# Substitutions in a minibinder for FKBP1A

The target is the peptidyl-prolyl cis-trans isomerase FKBP1A.

Target sequence: MGVQVETISPGDGRTFPKRGQTCVVHYTGMLEDGKKFDSSRDRNKPFKFTLGKQEVIRGWEEGVAQMSVGQRAKLIISSDYAYGATGHPGIIPPHATLVFDVELLKLE

Starting binder sequence: MTLEELEKRAKEVIKNFRESLEMIKKEKDREKKRKGLFMARLLGLQVESLLEQIKNNDEESAREIYRKLLRKFRYYMRFYRRFKREFKAQ

Folding the sequences together gives this model.
């Protein structure tokens, strides 16, 4: 499966991130049971990453690439596209499916 | 602990996060680097936000916020020690 993109609010349907572009997003990261482990909205500061630079987990690379500007979507990311059998001690358990509520604010 | 000392200690934690990012950037395995950088950047942003909250609160509230910062740093250090072990194994 890898990553499933479920639209919460549509984007413009035309402007999609390309490799090398900086994506500016808000996100809330949750475990499958809904437990939040991070949110840029709590900080009132968007998160920026450059697509194709391997700066984010694979589920984000492939998931955000499918989003158009303005879109808000739930990214449901299987563990093999996230942290796998290792997890991230104290934060993400082994084999965890992650859910990210992501809004693509703009491209730079 | 005074607000001034709390801020100083919080800034030291942020400096440690930033230094660890430089070490993670040296990782040759692209998948390991990807995972390490993503989580470290997210935790660094959380810690920076907590520093701002310390600056804007009374001493009692700031101490509680600093305890949250230390907990996040301890979780990160477990990750970072594991990352370093795997890095050396390559």

All the structures and binding effects described here are predicted by computation, and none has been measured.

1. What does Lys88Glu, in the binder's third helix, do to binding? It is predicted to be tolerated, with essentially no change. Neither lysine nor glutamate keeps up a contact with the target here, which probably explains why reversing the charge matters so little. The starting sequence remains the working design.

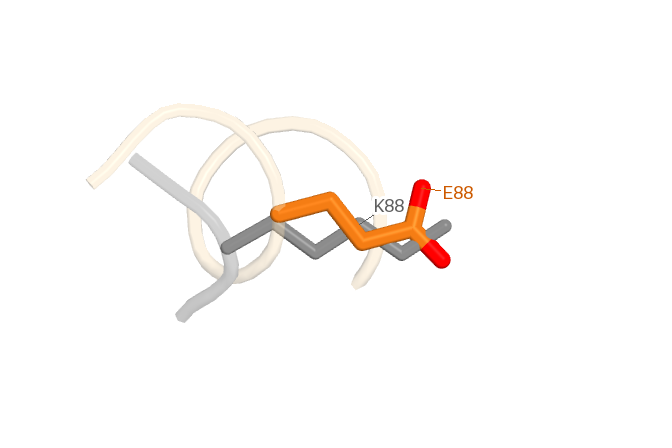
Binder substitution Lys88Glu, with the old side chain gray and the new one orange; target residues, blue in these close-ups, are too distant to appear here. In every panel, a dashed line is a polar contact in that particular model; some don't hold up in repeat predictions, and the text doesn't count them.

2. How does the binder fare with Arg34Gln and Glu48Asp, both in helix 2? It is predicted to bind worse, and the pair is dropped. Binder Arg34 lies against the target loop residues Gln54, Val56 and Ile57, whereas binder Glu48 has no lasting partner. The variant cannot be placed reliably on the target, so its contacts are unknown, but losing the long arginine is the likelier cause.

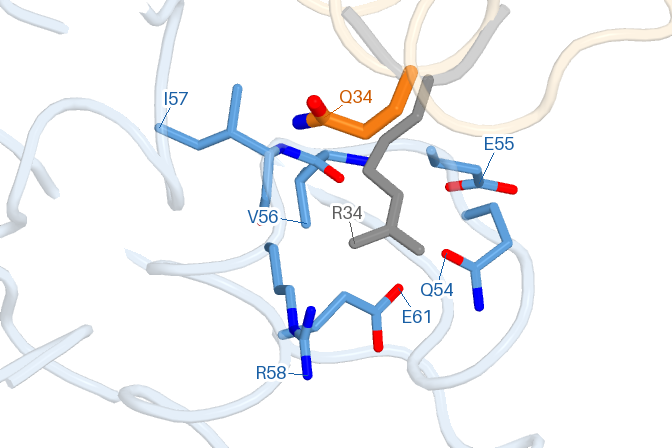
Arg34Gln, overlaid on the working design's pose, near target Gln54, Val56 and Ile57.

3. What if helix 2 takes Lys35Leu and Leu43Val instead? The modelled interface deteriorates, and neither is kept. Binder Lys35 rests on target Tyr83 and makes a backbone hydrogen bond to it, while binder Leu43 touches target Ile91. No dependable binding arrangement emerges for the variant. Leucine may suit position 35 less than a long polar side chain does, or the shorter valine may not reach its partner.

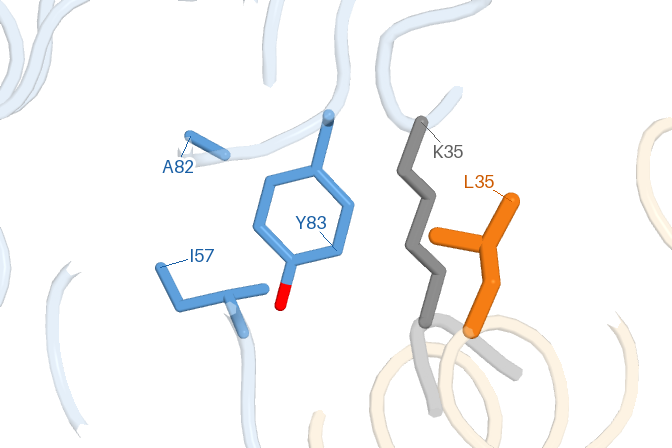
Lys35Leu beside target Ile57, Ala82 and Tyr83.

4. Does pairing Arg34Tyr with Met39Glu help or hurt? The pair is predicted to be damaging and is discarded, its position on the target uncertain. In the working design, binder Met39 lies against the rings of target Tyr83 and His88. A charged glutamate could be costly to bury there, and a rigid tyrosine may not follow the target's Gln54 loop as arginine does.

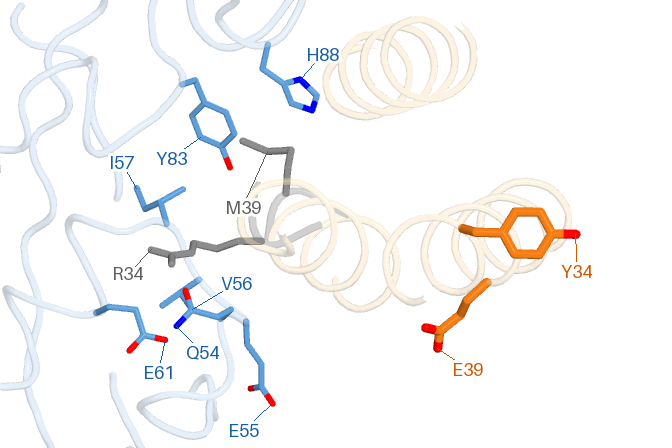
Arg34Tyr and Met39Glu, overlaid on the working design's pose, with target Gln54, Val56, Tyr83 and His88.

5. What comes of Arg34His together with Ser49Glu? This variant is predicted to bind worse, so the working design stands. Histidine offers less reach than arginine along the target's Gln54 loop, and glutamate adds length and charge where binder Ser49 touches target Arg43. An acid near an arginine looks attractive, but without a trustworthy model of the complex, neither substitution can be judged separately.

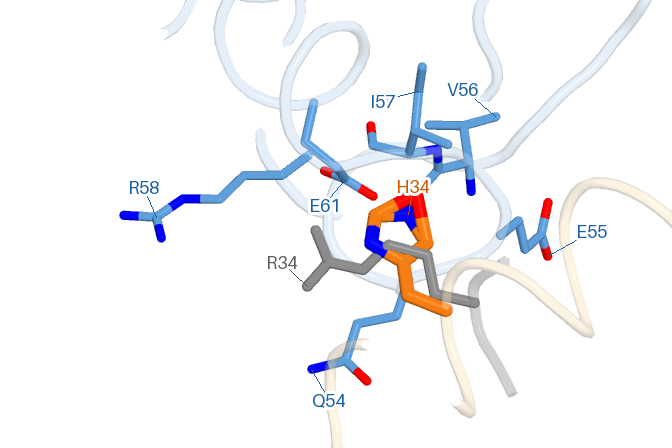
Arg34His with target Gln54 through Arg58 and Glu61.

6. How do Lys35Gln and Leu42Ile affect the interface? The modelled interface improves greatly, and both enter the working design. Binder Gln35 still lies against target Tyr83, but now hydrogen bonds to the backbone of target Ala82, in place of the earlier bond to Tyr83. Binder Ile42 touches target Asp38, where leucine met target Tyr27 and Phe47, and binder Lys33 gains contact with target Gln54. A neutral amide is a good partner for exposed backbone and may explain the gain, though the credit cannot be divided between the substitutions.

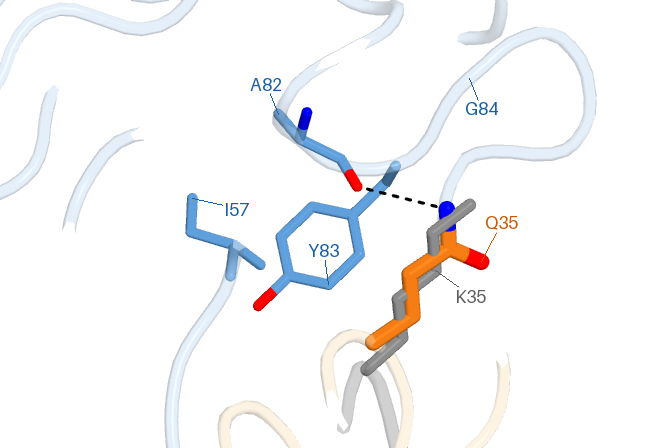
Lys35Gln among target Ile57, Ala82, Tyr83 and Gly84.

7. What does Arg34His do on its own? It is predicted to be severely damaging and is rejected. In the working design, binder Arg34 runs along target Gln54, Val56, Ile57 and Arg58; with histidine, the binder has no well-defined placement. Here the effect belongs to position 34 alone, and it suggests that a compact, mostly neutral ring cannot replace arginine's reach and hydrogen-bonding tip against this loop.

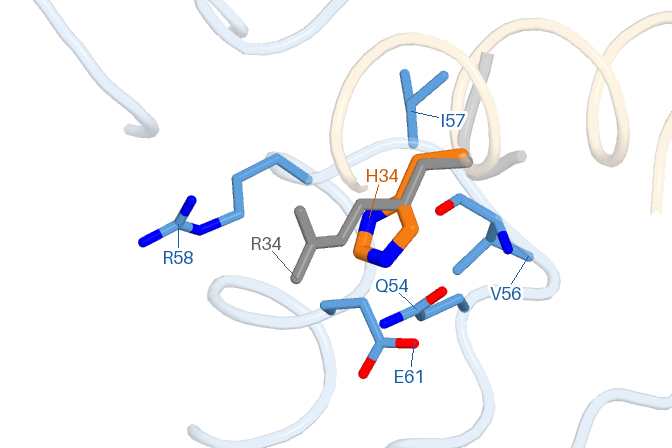
Arg34His near target Gln54, Val56, Ile57 and Arg58.

8. What happens when Phe38Asn accompanies Met39His? The variant is predicted to bind far worse and is set aside, with no reliable picture of its contacts. Binder Phe38 normally fills a hydrophobic pocket formed by target Phe47, Val56, Ile57, Trp60 and Phe100. A small, polar asparagine would probably leave much of that pocket empty. Histidine may also fit poorly where the flexible binder Met39 meets target Tyr83 and His88.

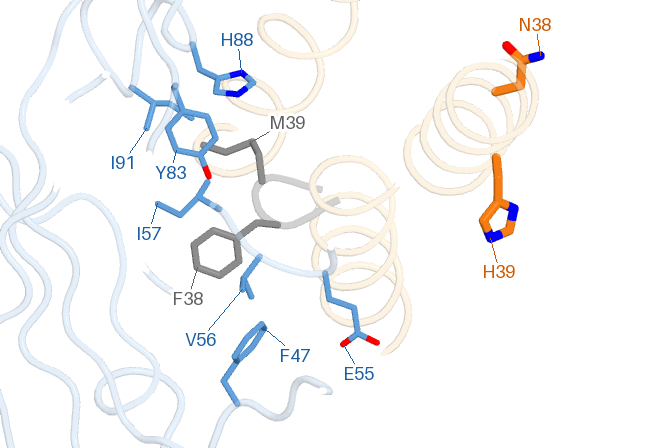
Phe38Asn and Met39His, overlaid on the working design's pose, with target Phe47, Val56, Ile57, Tyr83 and His88.

9. What is the effect of the single substitution Ser49Asp? It is predicted to be highly advantageous and joins the working design. Like serine, aspartate sits against target Arg43. Its negative charge plausibly complements that arginine, although no salt bridge appears, so the local contacts do not fully explain the gain. Elsewhere, binder Met23 in helix 1 now meets target His88 and Pro89, and binder Arg30 trades simple contact with target Gln54 for a hydrogen bond. Binder Lys33 and Arg34 lose touch with target Gln54 and Ile57, respectively.

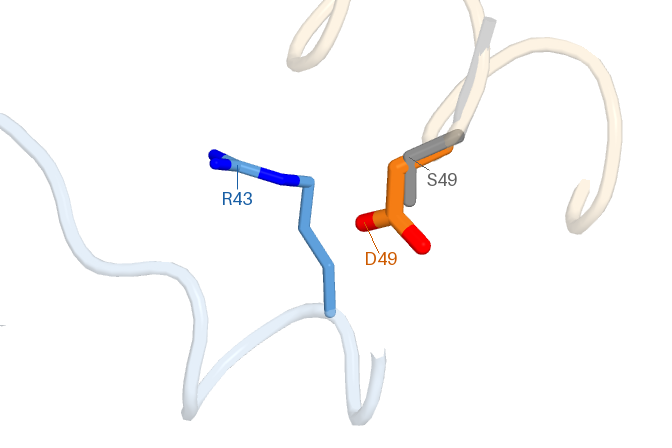
Ser49Asp next to target Arg43.

10. How does the design respond to Met23Glu and Leu45Asp? The modelled interface deteriorates sharply, and neither is retained. Binder Glu23 gives up methionine's contacts with target His88 and Pro89. Binder Asp45 stays against target Arg43 and forms a salt bridge with target Lys45, but loses leucine's contact with target Phe47. The new charge pair apparently cannot make up for the nonpolar contacts lost, along with the hydrogen bonds from binder Arg30 and Arg34 that also disappear.

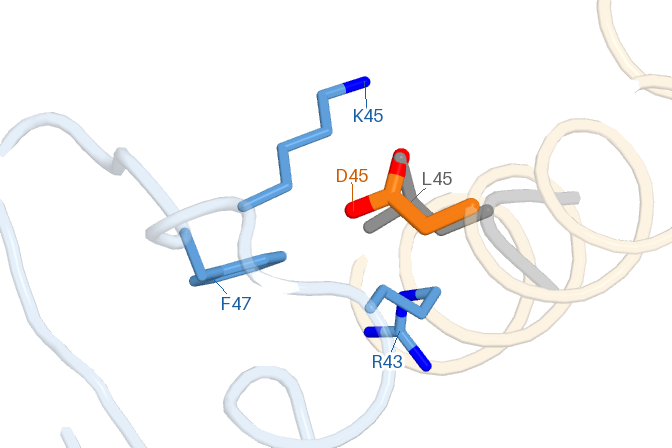
Leu45Asp with target Arg43, Lys45 and Phe47.

11. Where does combining Gln35Ile, Arg41Trp and Phe87Ser lead? The variant is predicted to bind much worse and is not carried forward. Isoleucine lacks the amide of binder Gln35, which bonds to the backbone of target Ala82. Tryptophan puts a bulky ring where binder Arg41 lies over target Phe47 and bonds to the backbone of target Lys48. Serine removes the binder ring that touches target Gln54. Any of these could contribute, and the variant's own contacts are unresolved.

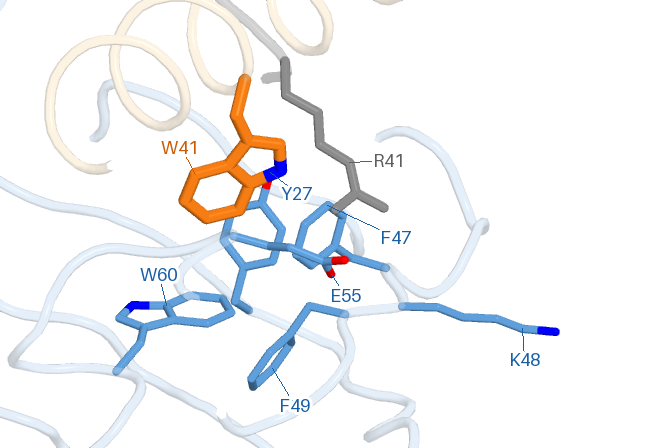
Arg41Trp near target Phe47, Lys48, Phe49 and Glu55.

12. What about Ser20Leu, in helix 1, alongside Arg34His? Together they are predicted to be very damaging, leaving no credible bound arrangement, and both are dropped. In the working design, binder Ser20 hydrogen bonds to target His88, and binder Arg34 to the backbone of target Val56. Leucine has no hydroxyl to offer, but Arg34His alone is already costly in variant 7, so this says little about position 20.

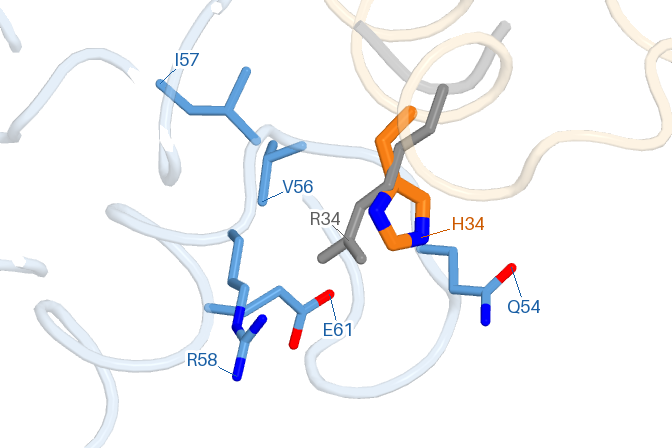
Arg34His alongside target Gln54, Val56, Arg58 and Glu61.

13. How do Met39Leu, Ile42His and Asp49Tyr fare as a set? The modelled interface deteriorates markedly, and the working design is unchanged. Binder Met39 by now nestles among target Tyr83, His88, Ile91 and Ile92, where a branched leucine may fit less easily. Histidine brings a polar ring where binder Ile42 meets target Phe37 and Asp38, and tyrosine removes the acid beside target Arg43. The variant's placement is too doubtful to show which matters most.

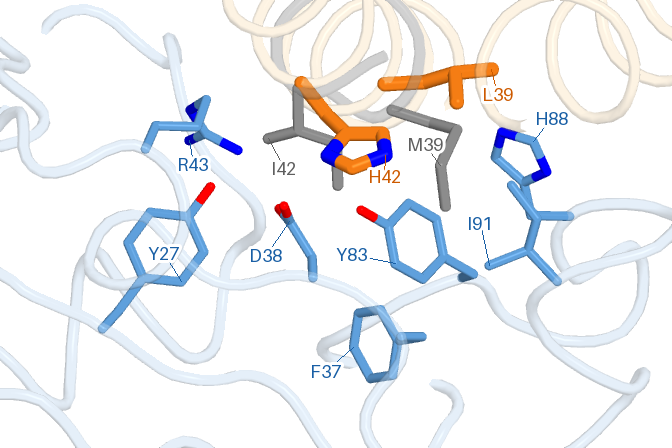
Ile42His and Met39Leu with target Phe37, Asp38, Tyr83, His88 and Ile91.

14. What follows from Met23Leu, Arg34Thr and Gln35Phe? The binder is predicted to bind far worse, with no settled position on the target, and the set is rejected. Threonine is probably too short to reach the backbone of target Val56, and a phenylalanine side chain cannot hydrogen bond to target Ala82. Leucine preserves a nonpolar surface for target His88 and Pro89 and seems the mildest change, though it is not tested alone.

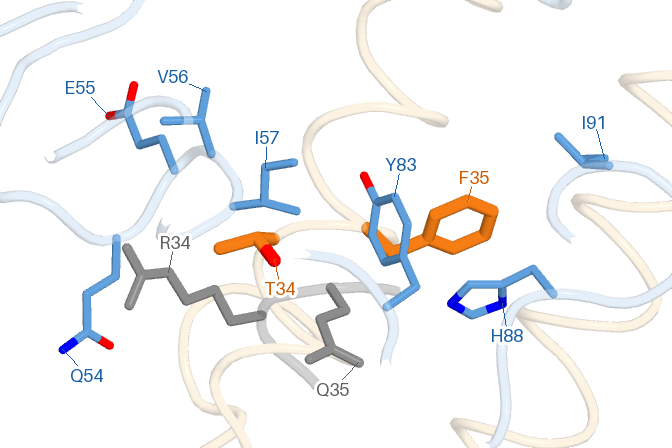
Arg34Thr and Gln35Phe near target Gln54, Val56, Ile57 and Tyr83.

15. What difference do Lys32Leu and Arg34Lys make? They are predicted to be strongly damaging and are not adopted. Binder Lys32 only grazes target Thr86, whereas binder Arg34 contacts target Gln54 and Arg58 and bonds to the backbone of Val56. The new contacts cannot be established. Since lysine keeps the positive charge, the result hints that position 34 needs arginine's broad guanidinium group, though Lys32Leu may share the blame.

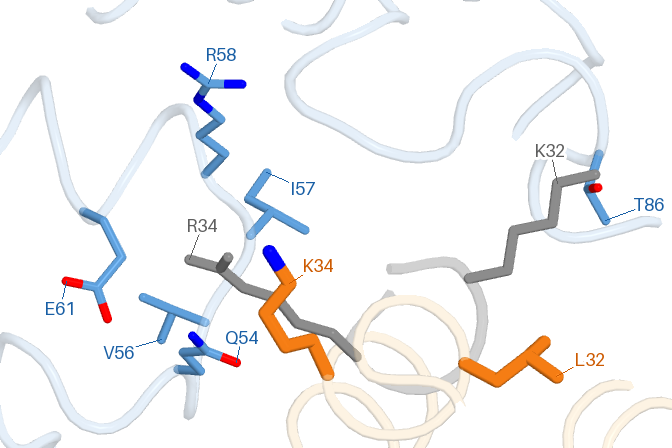
Arg34Lys and Lys32Leu with target Gln54, Val56, Arg58 and Thr86.

16. What do Asn16Lys, Ile42Leu and Phe79Leu do together? The variant is predicted to bind better and becomes the working design. Binder Lys16 reaches target Ile91, perhaps with its long carbon chain, where asparagine had no regular contact. Binder Leu42 returns to target Tyr27 and Phe47, leaving Phe37 and Asp38, while binder position 79 has no persistent contact before or after. Binder Gln35 and Met39 gain backbone hydrogen bonds to target Tyr83, and Met39 also reaches target Phe37. Both directions of the leucine and isoleucine exchange occur in favorable variants, so neither residue is shown to be superior.

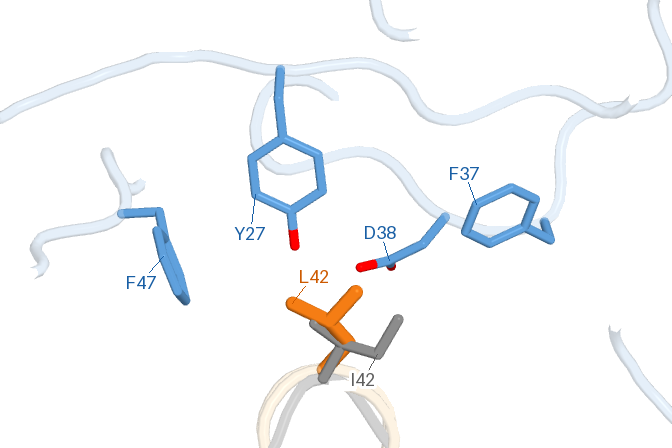
Ile42Leu among target Tyr27, Phe37, Asp38 and Phe47.

Variant 16 is the best design overall and is predicted to bind far better than the start, with a confidently modelled interface. It carries Asn16Lys, Lys35Gln, Ser49Asp and Phe79Leu, with the original leucine restored at position 42.

Final binder sequence: MTLEELEKRAKEVIKKFRESLEMIKKEKDREKKRQGLFMARLLGLQVEDLLEQIKNNDEESAREIYRKLLRKFRYYMRLYRRFKREFKAQ

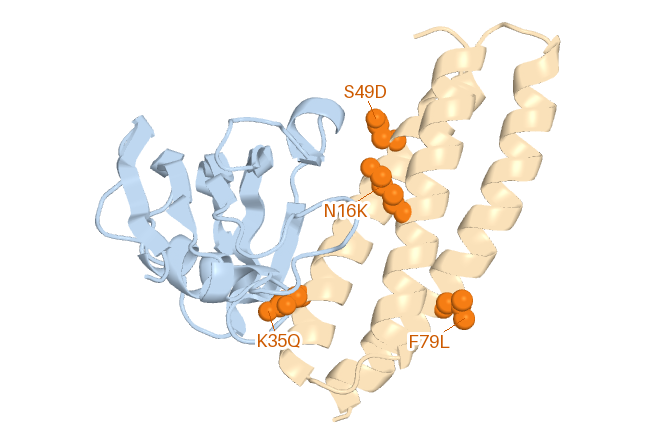
The whole final complex, with the target pale blue, the binder pale orange and the side chains that differ from the start as orange spheres.

The predictions favor a binder whose second helix lays a nonpolar face into the FKBP1A pocket. That means an aromatic Phe38 against target Phe47, Val56, Ile57 and Trp60, a flexible Met39 by target Tyr83 and His88, and aliphatic side chains at binder positions 42, 43 and 45. From helix 1, binder Lys16, Ser20 and Met23 extend the interface over the target loop from His88 to Ile91.

Around this core, the predictions favor polar side chains that can bond to the target's backbone: binder Arg34 to target Val56, binder Gln35 to target Ala82, and binder Arg41 to target Lys48. They also favor a short acid at binder position 49, beside target Arg43. Single substitutions support only arginine over histidine at 34 and aspartate over serine at 49; the other preferences are inferred from contacts and combined changes. On that evidence, the changes to avoid in the binder are replacing Arg34, even with lysine, making position 35 hydrophobic, and putting polar or charged side chains at the nonpolar positions 23, 38, 39 and 45.